# Mutational study of a minibinder against a Ferrovibrio PAS domain protein

The target is a PAS domain-containing protein from Ferrovibrio, possibly represented here by a single domain. Its binding site combines strands, loops and short helical segments, including the end of the chain.

Target sequence: MAAPADGIRNVRYAQLDSVDRLSHPLLRRLHDEWLAAIPAGLPGYDFIDPHRLRYLLGYLLVIGVVRGVQDSMRFHYRLIGSDLVARVGRDVTGLWMDEHPDPEVARDGPPACRLAAETGQPVHITAQRVIFDKRYPLEYLLLPLANAGGSIDRLLIAQLYPPDAPRLPYGGGSPQEVA

Starting minibinder, 72 residues: MEEIKAKVEDDLIVVTVKNAEVVDPKEEVKKNFDLYKYYALEAYGDLDAKIDLVEYFYDIEVKKLYVIYRVR

Predicted starting complex, target first:
Amino acid sequence: MAAPADGIRNVRYAQLDSVDRLSHPLLRRLHDEWLAAIPAGLPGYDFIDPHRLRYLLGYLLVIGVVRGVQDSMRFHYRLIGSDLVARVGRDVTGLWMDEHPDPEVARDGPPACRLAAETGQPVHITAQRVIFDKRYPLEYLLLPLANAGGSIDRLLIAQLYPPDAPRLPYGGGSPQEVA
Amino acid sequence: MEEIKAKVEDDLIVVTVKNAEVVDPKEEVKKNFDLYKYYALEAYGDLDAKIDLVEYFYDIEVKKLYVIYRVR
């Protein structure tokens, strides 16, 4: 086994079968808010409202689901919260996930996103962020969102870092550096 | 073409810029800092209020920039 390099490692994902599987209370809250919207159909882009999601500002991503011929499916980074950019150390907005600079993300991210997009069900991910030979547990919740026609064309993702995980010296993504 | 609006709920002020062509969201917010802050304070109803920038992001699909403040 090669020693773990810096990046996202040990990705495990599954369709979420109970809110109790989510360890972080903010992810449970996000899931409950998403579930409450379901009787009107899958939520759309208007679910991504900073007032609704104020408790997770900085930790959200939006992934575009782009379908092609022969049941192909690619995932596009549409929106990445500024705190996530700072913790990852790069802004990958606009990239395809399968072309992500971290090859483990490029390999392991798309299957989890495909599961959410194909099933219309939430997906739970656990992983580790390796920084300076230390491992930090990560927890993600992937929520499918549908367009007006009912097609799942976006995923809302909340990605939580523990408070002791460092921010990387990347070109001033945080709001305090802008201010 | 660009349309700037702000919405206030409790202590959170969300400024949105619709039809925005943004290459670098950090630089865009930095460049227009005073303008976005003015829209935020005007929507809050107190130009002398103390507000902090707490988040920003740009959705490249819908060309919408979000600039989010919290009132101290």

All structures, and all judgements of how a mutation affects binding, are computed rather than measured. Initially, the binder's first, second and fourth strands cover target Pro50, His51, Arg54 and Leu57. Its third strand and the following loop reach target Tyr45, Arg78, Leu79 and Ser82, while its first helix meets the target's C-terminal tail. Each candidate derives from the current lead, the best design so far.

## E9K/K26Y/V62E/Y69F

The modelled interface after E9K/K26Y/V62E/Y69F is plausibly more stable, and this candidate becomes the current lead. Binder loop residue Glu62 forms salt bridges with target Arg78 and Arg154, which valine cannot do. In the helix, Tyr26 lies against target Gly173, Ser174 and Pro175, whereas lysine met Gly172. Binder Lys9 keeps the contact with target His51, and position 69 stays off the interface. The new charge pairs and aromatic packing are likely contributors, though neither is isolated.

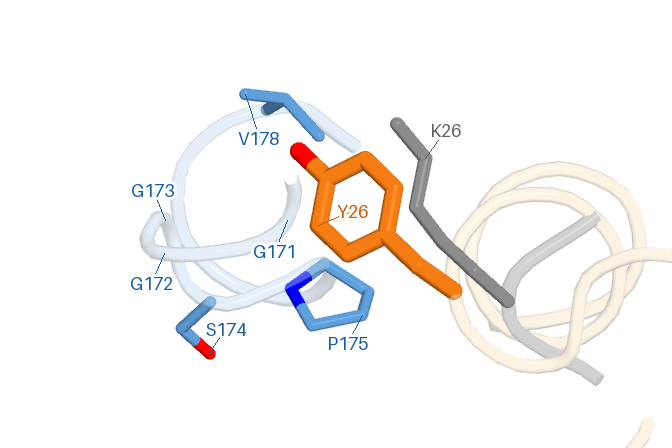
K26Y beside target Gly173, Ser174 and Pro175, with the old side chain gray, the new one orange and target residues blue. The close-ups each come from a single predicted structure, whose polar contacts are dashed; the text follows the consensus of the predictions, so the two can differ.

## K7L/K9R/K30E/F33M

The binder with K7L/K9R/K30E/F33M is expected to bind less avidly than the current lead. On the first strand, Arg9 gains a salt bridge to target Asp49, but position 7 loses its backbone hydrogen bond to target His51. Both helix mutations loosen contact with the tail, and binder Glu62 loses target Arg154. These losses apparently outweigh the gain.

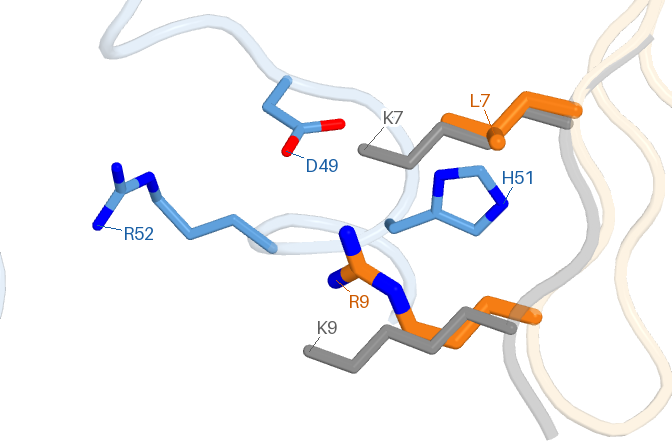
K9R and K7L near target Asp49, His51 and Arg52.

## K9L/L12E/K30E

Against the target, K9L/L12E/K30E is predicted to perform far worse than the current lead, and no reliable complex emerges. Leu12, on the binder's second strand, had rested against target His51, Arg54 and Leu57. Placing a charge in that packed position may be costly.

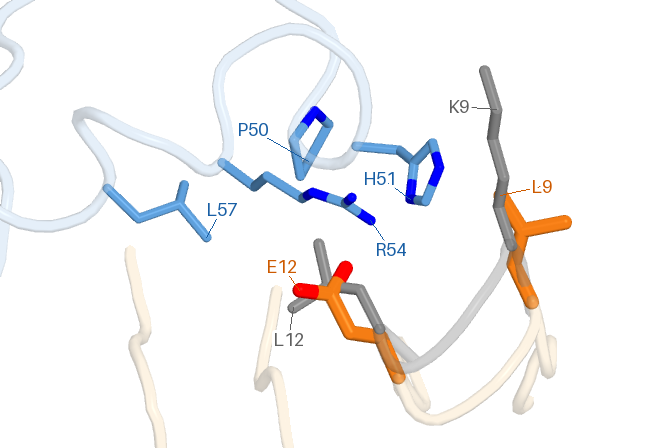
L12E and K9L with target Pro50, His51, Arg54 and Leu57.

## D52R/E61P

According to the prediction, D52R/E61P binds far worse than the current lead, with no dependable placement. Binder Asp52 only grazed target Gln176, while Glu61 lay against target Arg78. Proline restricts the backbone and could distort the loop where neighbouring binder Ile60 hydrogen-bonds to that arginine.

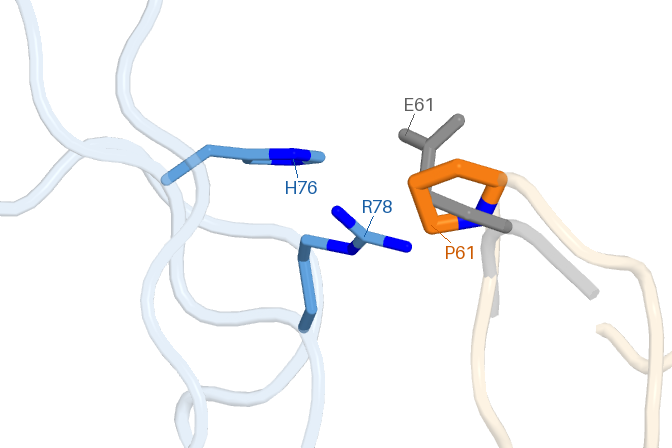
E61P beside target His76 and Arg78.

## D52N/Y58R/I60Q

With D52N/Y58R/I60Q, predicted binding appears diminished. Binder Gln60 hydrogen-bonds to the backbone of target Gly94 but gives up isoleucine's packing and backbone pairing with target Arg78. Binder Arg58 reaches target Thr93, and Asn52 makes no lasting contact. Losing the backbone pairing is a plausible cause.

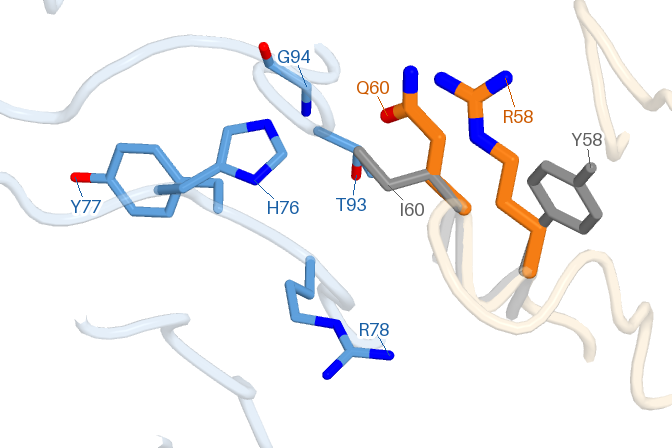
I60Q and Y58R near target Arg78, Thr93 and Gly94.

## V29I/E62D/Y66E

After V29I/E62D/Y66E, the computed interface is plausibly far less stable, and its geometry is uncertain. Binder Val29 had touched target Pro175. The shorter Asp62 may not reach the target arginines, while Glu66 puts a charge where a fourth-strand aromatic ring covered target Pro50.

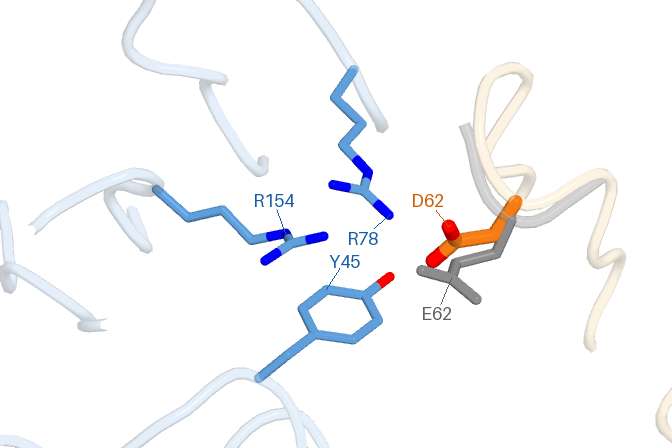
E62D, laid onto the earlier design's pose, with target Tyr45, Arg78 and Arg154.

## Y26M/E55Q

The Y26M/E55Q binder should, by prediction, bind far less avidly than the current lead, and it cannot be placed confidently. Third-strand Glu55 had hydrogen-bonded to the backbone of target Gly58 and Ser82 and to the serine side chain. A neutral amide may suit this site less than a carboxylate, although the Tyr26 ring is also lost from the binder.

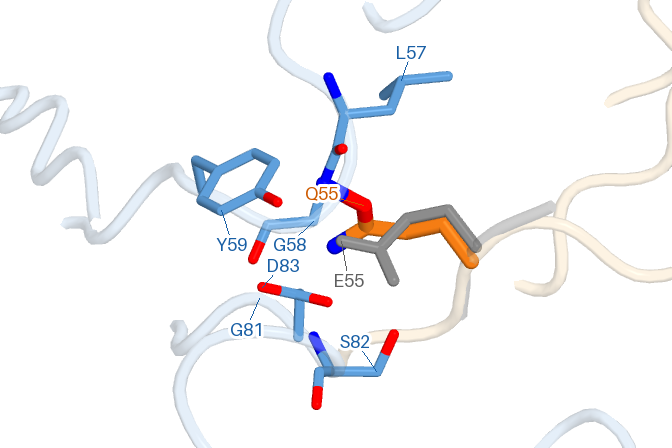
E55Q among target Leu57, Gly58, Gly81 and Ser82.

## K9E/V14Y/Y66V

In the modelling, K9E/V14Y/Y66V performs far worse than the current lead and finds no convincing binding mode. The three original residues together covered target Pro50 and His51. Tyrosine at binder position 14 may crowd this patch, while valine at 66 may fall short of it.

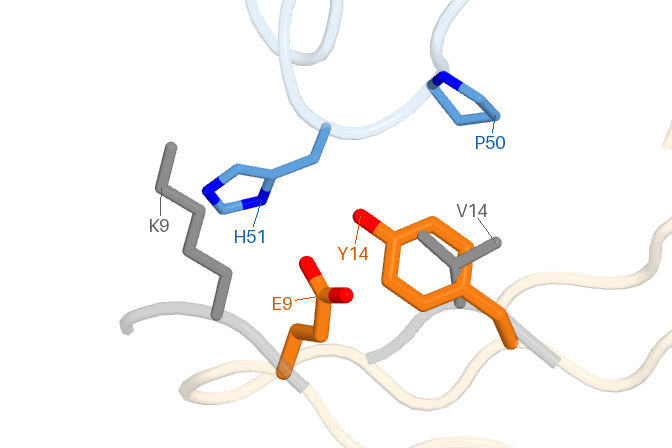
V14Y and K9E beside target Pro50 and His51.

## L12R/F57Y

The prediction has L12R/F57Y binding far worse than the current lead, without a trustworthy structure. Binder Arg12 would bring positive charge near target Arg54, and Tyr57 adds a hydroxyl to a ring that contacted hydrophobic target Leu79. Either could be unfavourable.

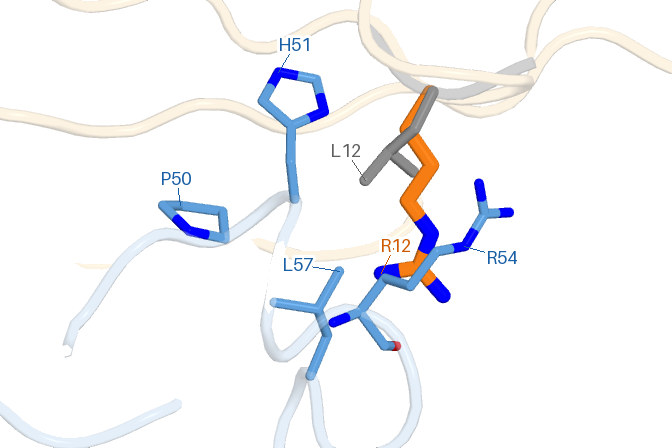
L12R, superimposed on the earlier design's pose, with target His51, Arg54 and Leu57.

## F33L/K50E

In the presence of F33L/K50E, computed binding appears greatly enhanced, and both mutations are carried forward. Binder Leu33 only skims the tail, where phenylalanine contacted target Ala179, and loop position 50 has no stable contact before or after. Elsewhere, binder Tyr26 shifts toward target Glu177 and Val178, and binder Leu53 also gains that valine. These contacts do not readily explain so large a gain.

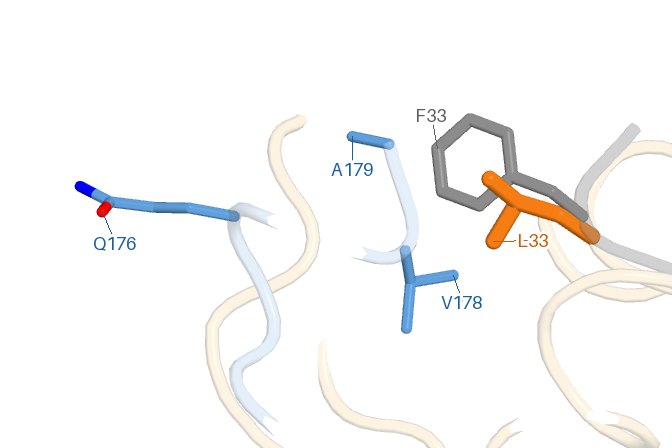
F33L near target Gln176, Val178 and Ala179.

## L12D/E62Q/R70N

The predicted interface after L12D/E62Q/R70N is plausibly much less stable. Binder Asp12 pairs with target Arg54, but leucine's packing disappears and binder Asp11 loses its own bridge to that arginine. Neutral Gln62 forfeits the bridges to target Arg78 and Arg154, while position 70 remains marginal. The new pairings, including binder Glu61 with target Arg154, seem poor compensation.

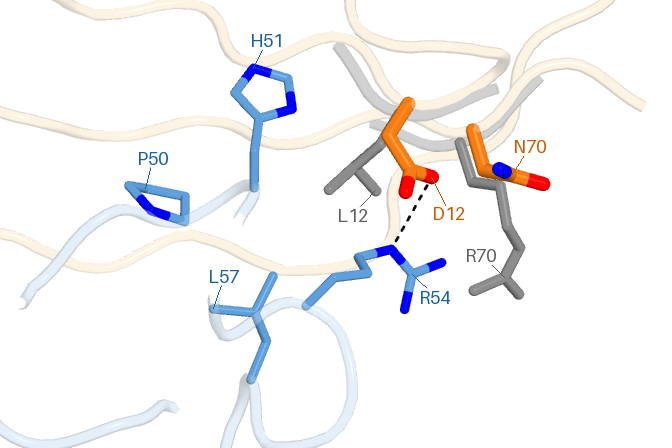
L12D and R70N with target His51, Arg54 and Leu57.

## V14M/F57L

The binder with V14M/F57L is expected to bind much less avidly than the current lead. Its position 57 retains target Leu79 but loses Gly81. Met14 keeps target Pro50, yet binder positions 7, 12 and 14 all lose target His51, suggesting that the longer side chain disturbs the surrounding strands.

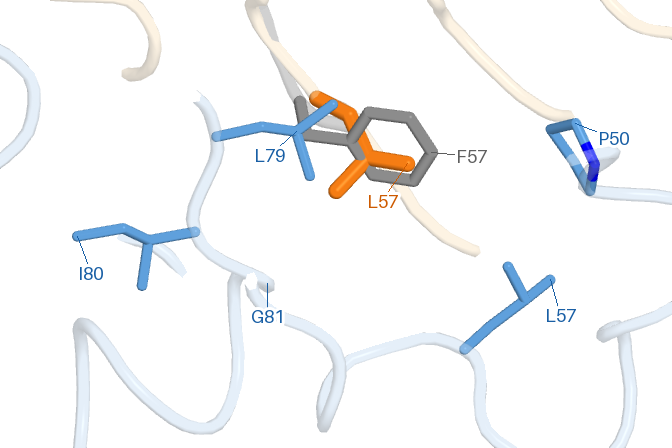
F57L near target Leu79, Ile80 and Gly81.

## E55D/F57M

The E55D/F57M variant is predicted to perform better than the current lead and replaces it. Binder Asp55 preserves the hydrogen bonds to target Gly58 and Ser82. Met57 still meets target Leu79, which binder Tyr66 now also reaches. Flexible methionine may ease local packing, though its effect is not isolated.

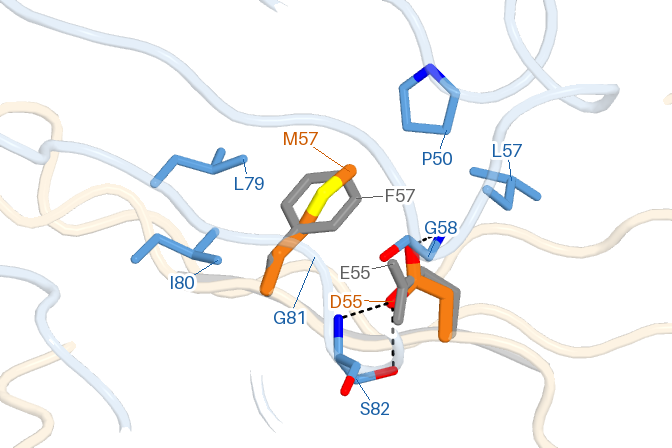
E55D and F57M with target Gly58, Leu79 and Ser82.

## K7M/D11W/D59M

According to the prediction, K7M/D11W/D59M binds far worse than the current lead. Binder Met7 loses the hydrogen bond to target His51, and Trp11 the salt bridge to target Arg54. Third-strand Met59 touches target Tyr45 and Leu79 but lacks aspartate's bonds to target Tyr45 and Arg78. Hydrophobic bulk seems a poor substitute for these polar interactions.

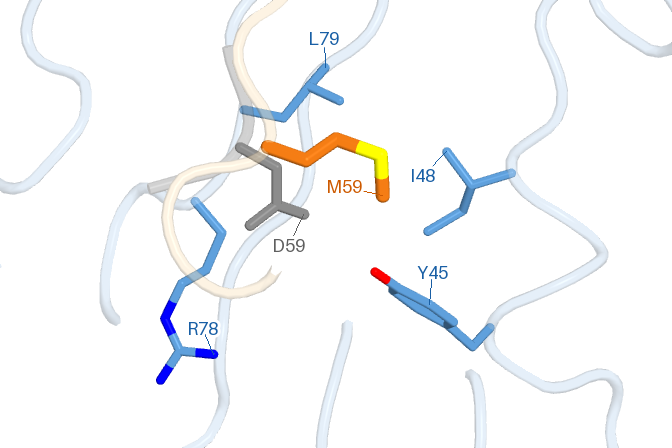
D59M among target Tyr45, Ile48, Arg78 and Leu79.

## Y26N/D55S

With Y26N/D55S, modelled binding appears diminished. Binder Asn26 gives up the ring's contacts with target Gly173, Glu177 and Val178, and Ser55 loses the hydrogen bonds to target Gly58 and Ser82. Both side chains are probably too short to fill their predecessors' roles.

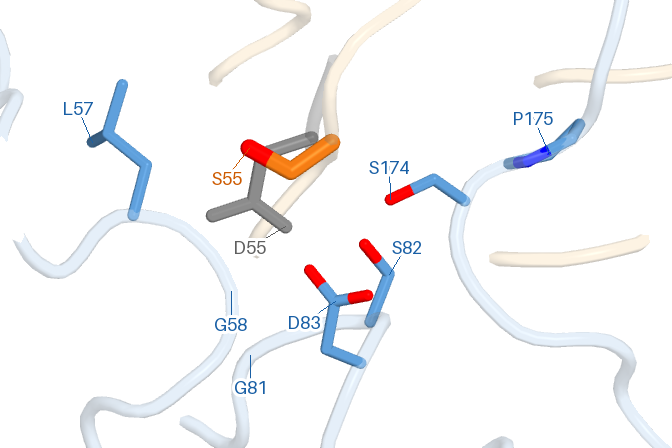
D55S near target Leu57, Gly58, Ser82 and Asp83.

## I60V/Y66F

The computed interface after I60V/Y66F is plausibly about as stable as before, and the current lead is retained. Binder Val60 keeps the backbone pairing with target Arg78, while Phe66 still covers target Pro50 and Leu79. Isoleucine's extra carbon and tyrosine's hydroxyl therefore seem dispensable.

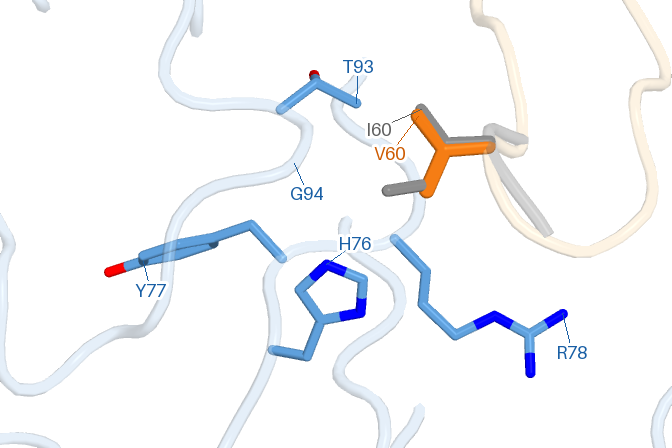
I60V beside target Arg78, Thr93 and Gly94.

## D59A/E61Q

The D59A/E61Q binder is predicted to bind far less avidly than the current lead, leaving its position unresolved. Both binder acids had contacted target Arg78, with Asp59 forming a salt bridge there and a hydrogen bond to target Tyr45. Neutralising them probably weakens the match to this basic patch.

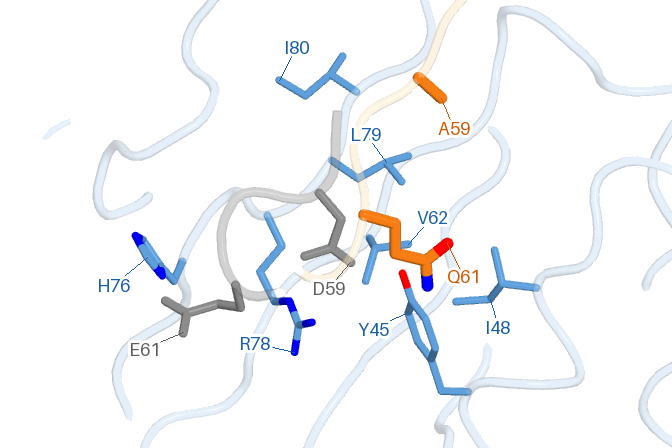
D59A and E61Q, overlaid on the earlier design's pose, with target Tyr45, Arg78 and Leu79.

## L33F/D55E/Y66F

In the modelling, L33F/D55E/Y66F performs better than the current lead and is adopted. The binder's restored Phe33 settles against target Val178, and restored Glu55 maintains the hydrogen bonds to target Gly58 and Ser82. Phe66 keeps target Pro50 but loses Leu79, while binder Tyr26 gains a hydrogen bond to the backbone of target Glu177. Closer engagement of the tail may contribute. The two reversions also caution against crediting earlier gains to Leu33 or Asp55 alone.

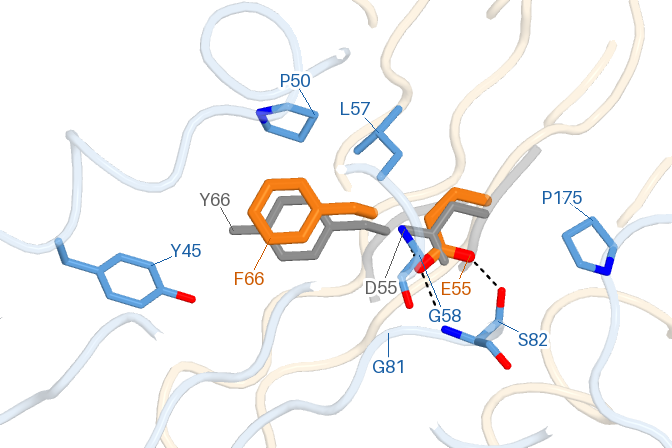
D55E and Y66F with target Pro50, Leu57, Gly58 and Ser82.

## The resulting design and the target's preferences

The L33F/D55E/Y66F candidate is the best overall. It differs from the start by E9K/K26Y/K50E/F57M/V62E/Y66F/Y69F and is predicted to bind far better, with a confidently modelled interface.

Final sequence: MEEIKAKVKDDLIVVTVKNAEVVDPYEEVKKNFDLYKYYALEAYGDLDAEIDLVEYMYDIEEKKLFVIFRVR

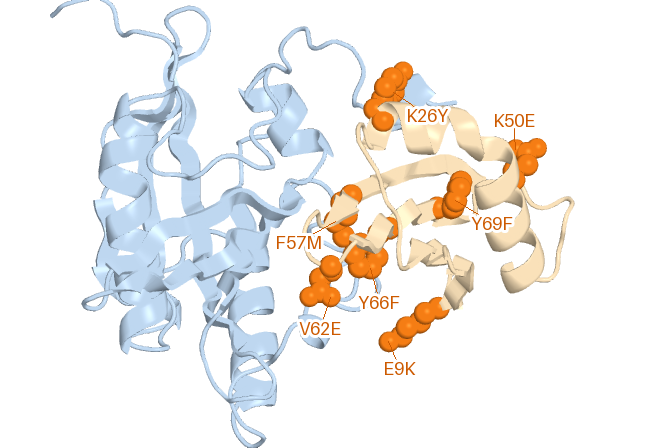
The final complex, with the target pale blue, the binder pale orange and side chains that differ from the start as orange spheres.

Because mutations came in groups, preferences at single positions remain inferences. The predictions favour acids at binder positions 59 and 62, facing target Tyr45, Arg78 and Arg154, and at 11, facing target Arg54. Position 55 suits either glutamate or aspartate for hydrogen bonding to target Gly58 and Ser82, and position 60 suits isoleucine or valine, preserving backbone pairing with target Arg78.

For packing, they favour binder Leu12 and Val14 around target His51, methionine or phenylalanine at 57 against target Leu79, an aromatic ring at 66 over target Pro50, and Tyr26 along the tail. They disfavour charge at binder positions 12 or 66, extra bulk at 14, proline at 61, and removal of the interfacial carboxylates.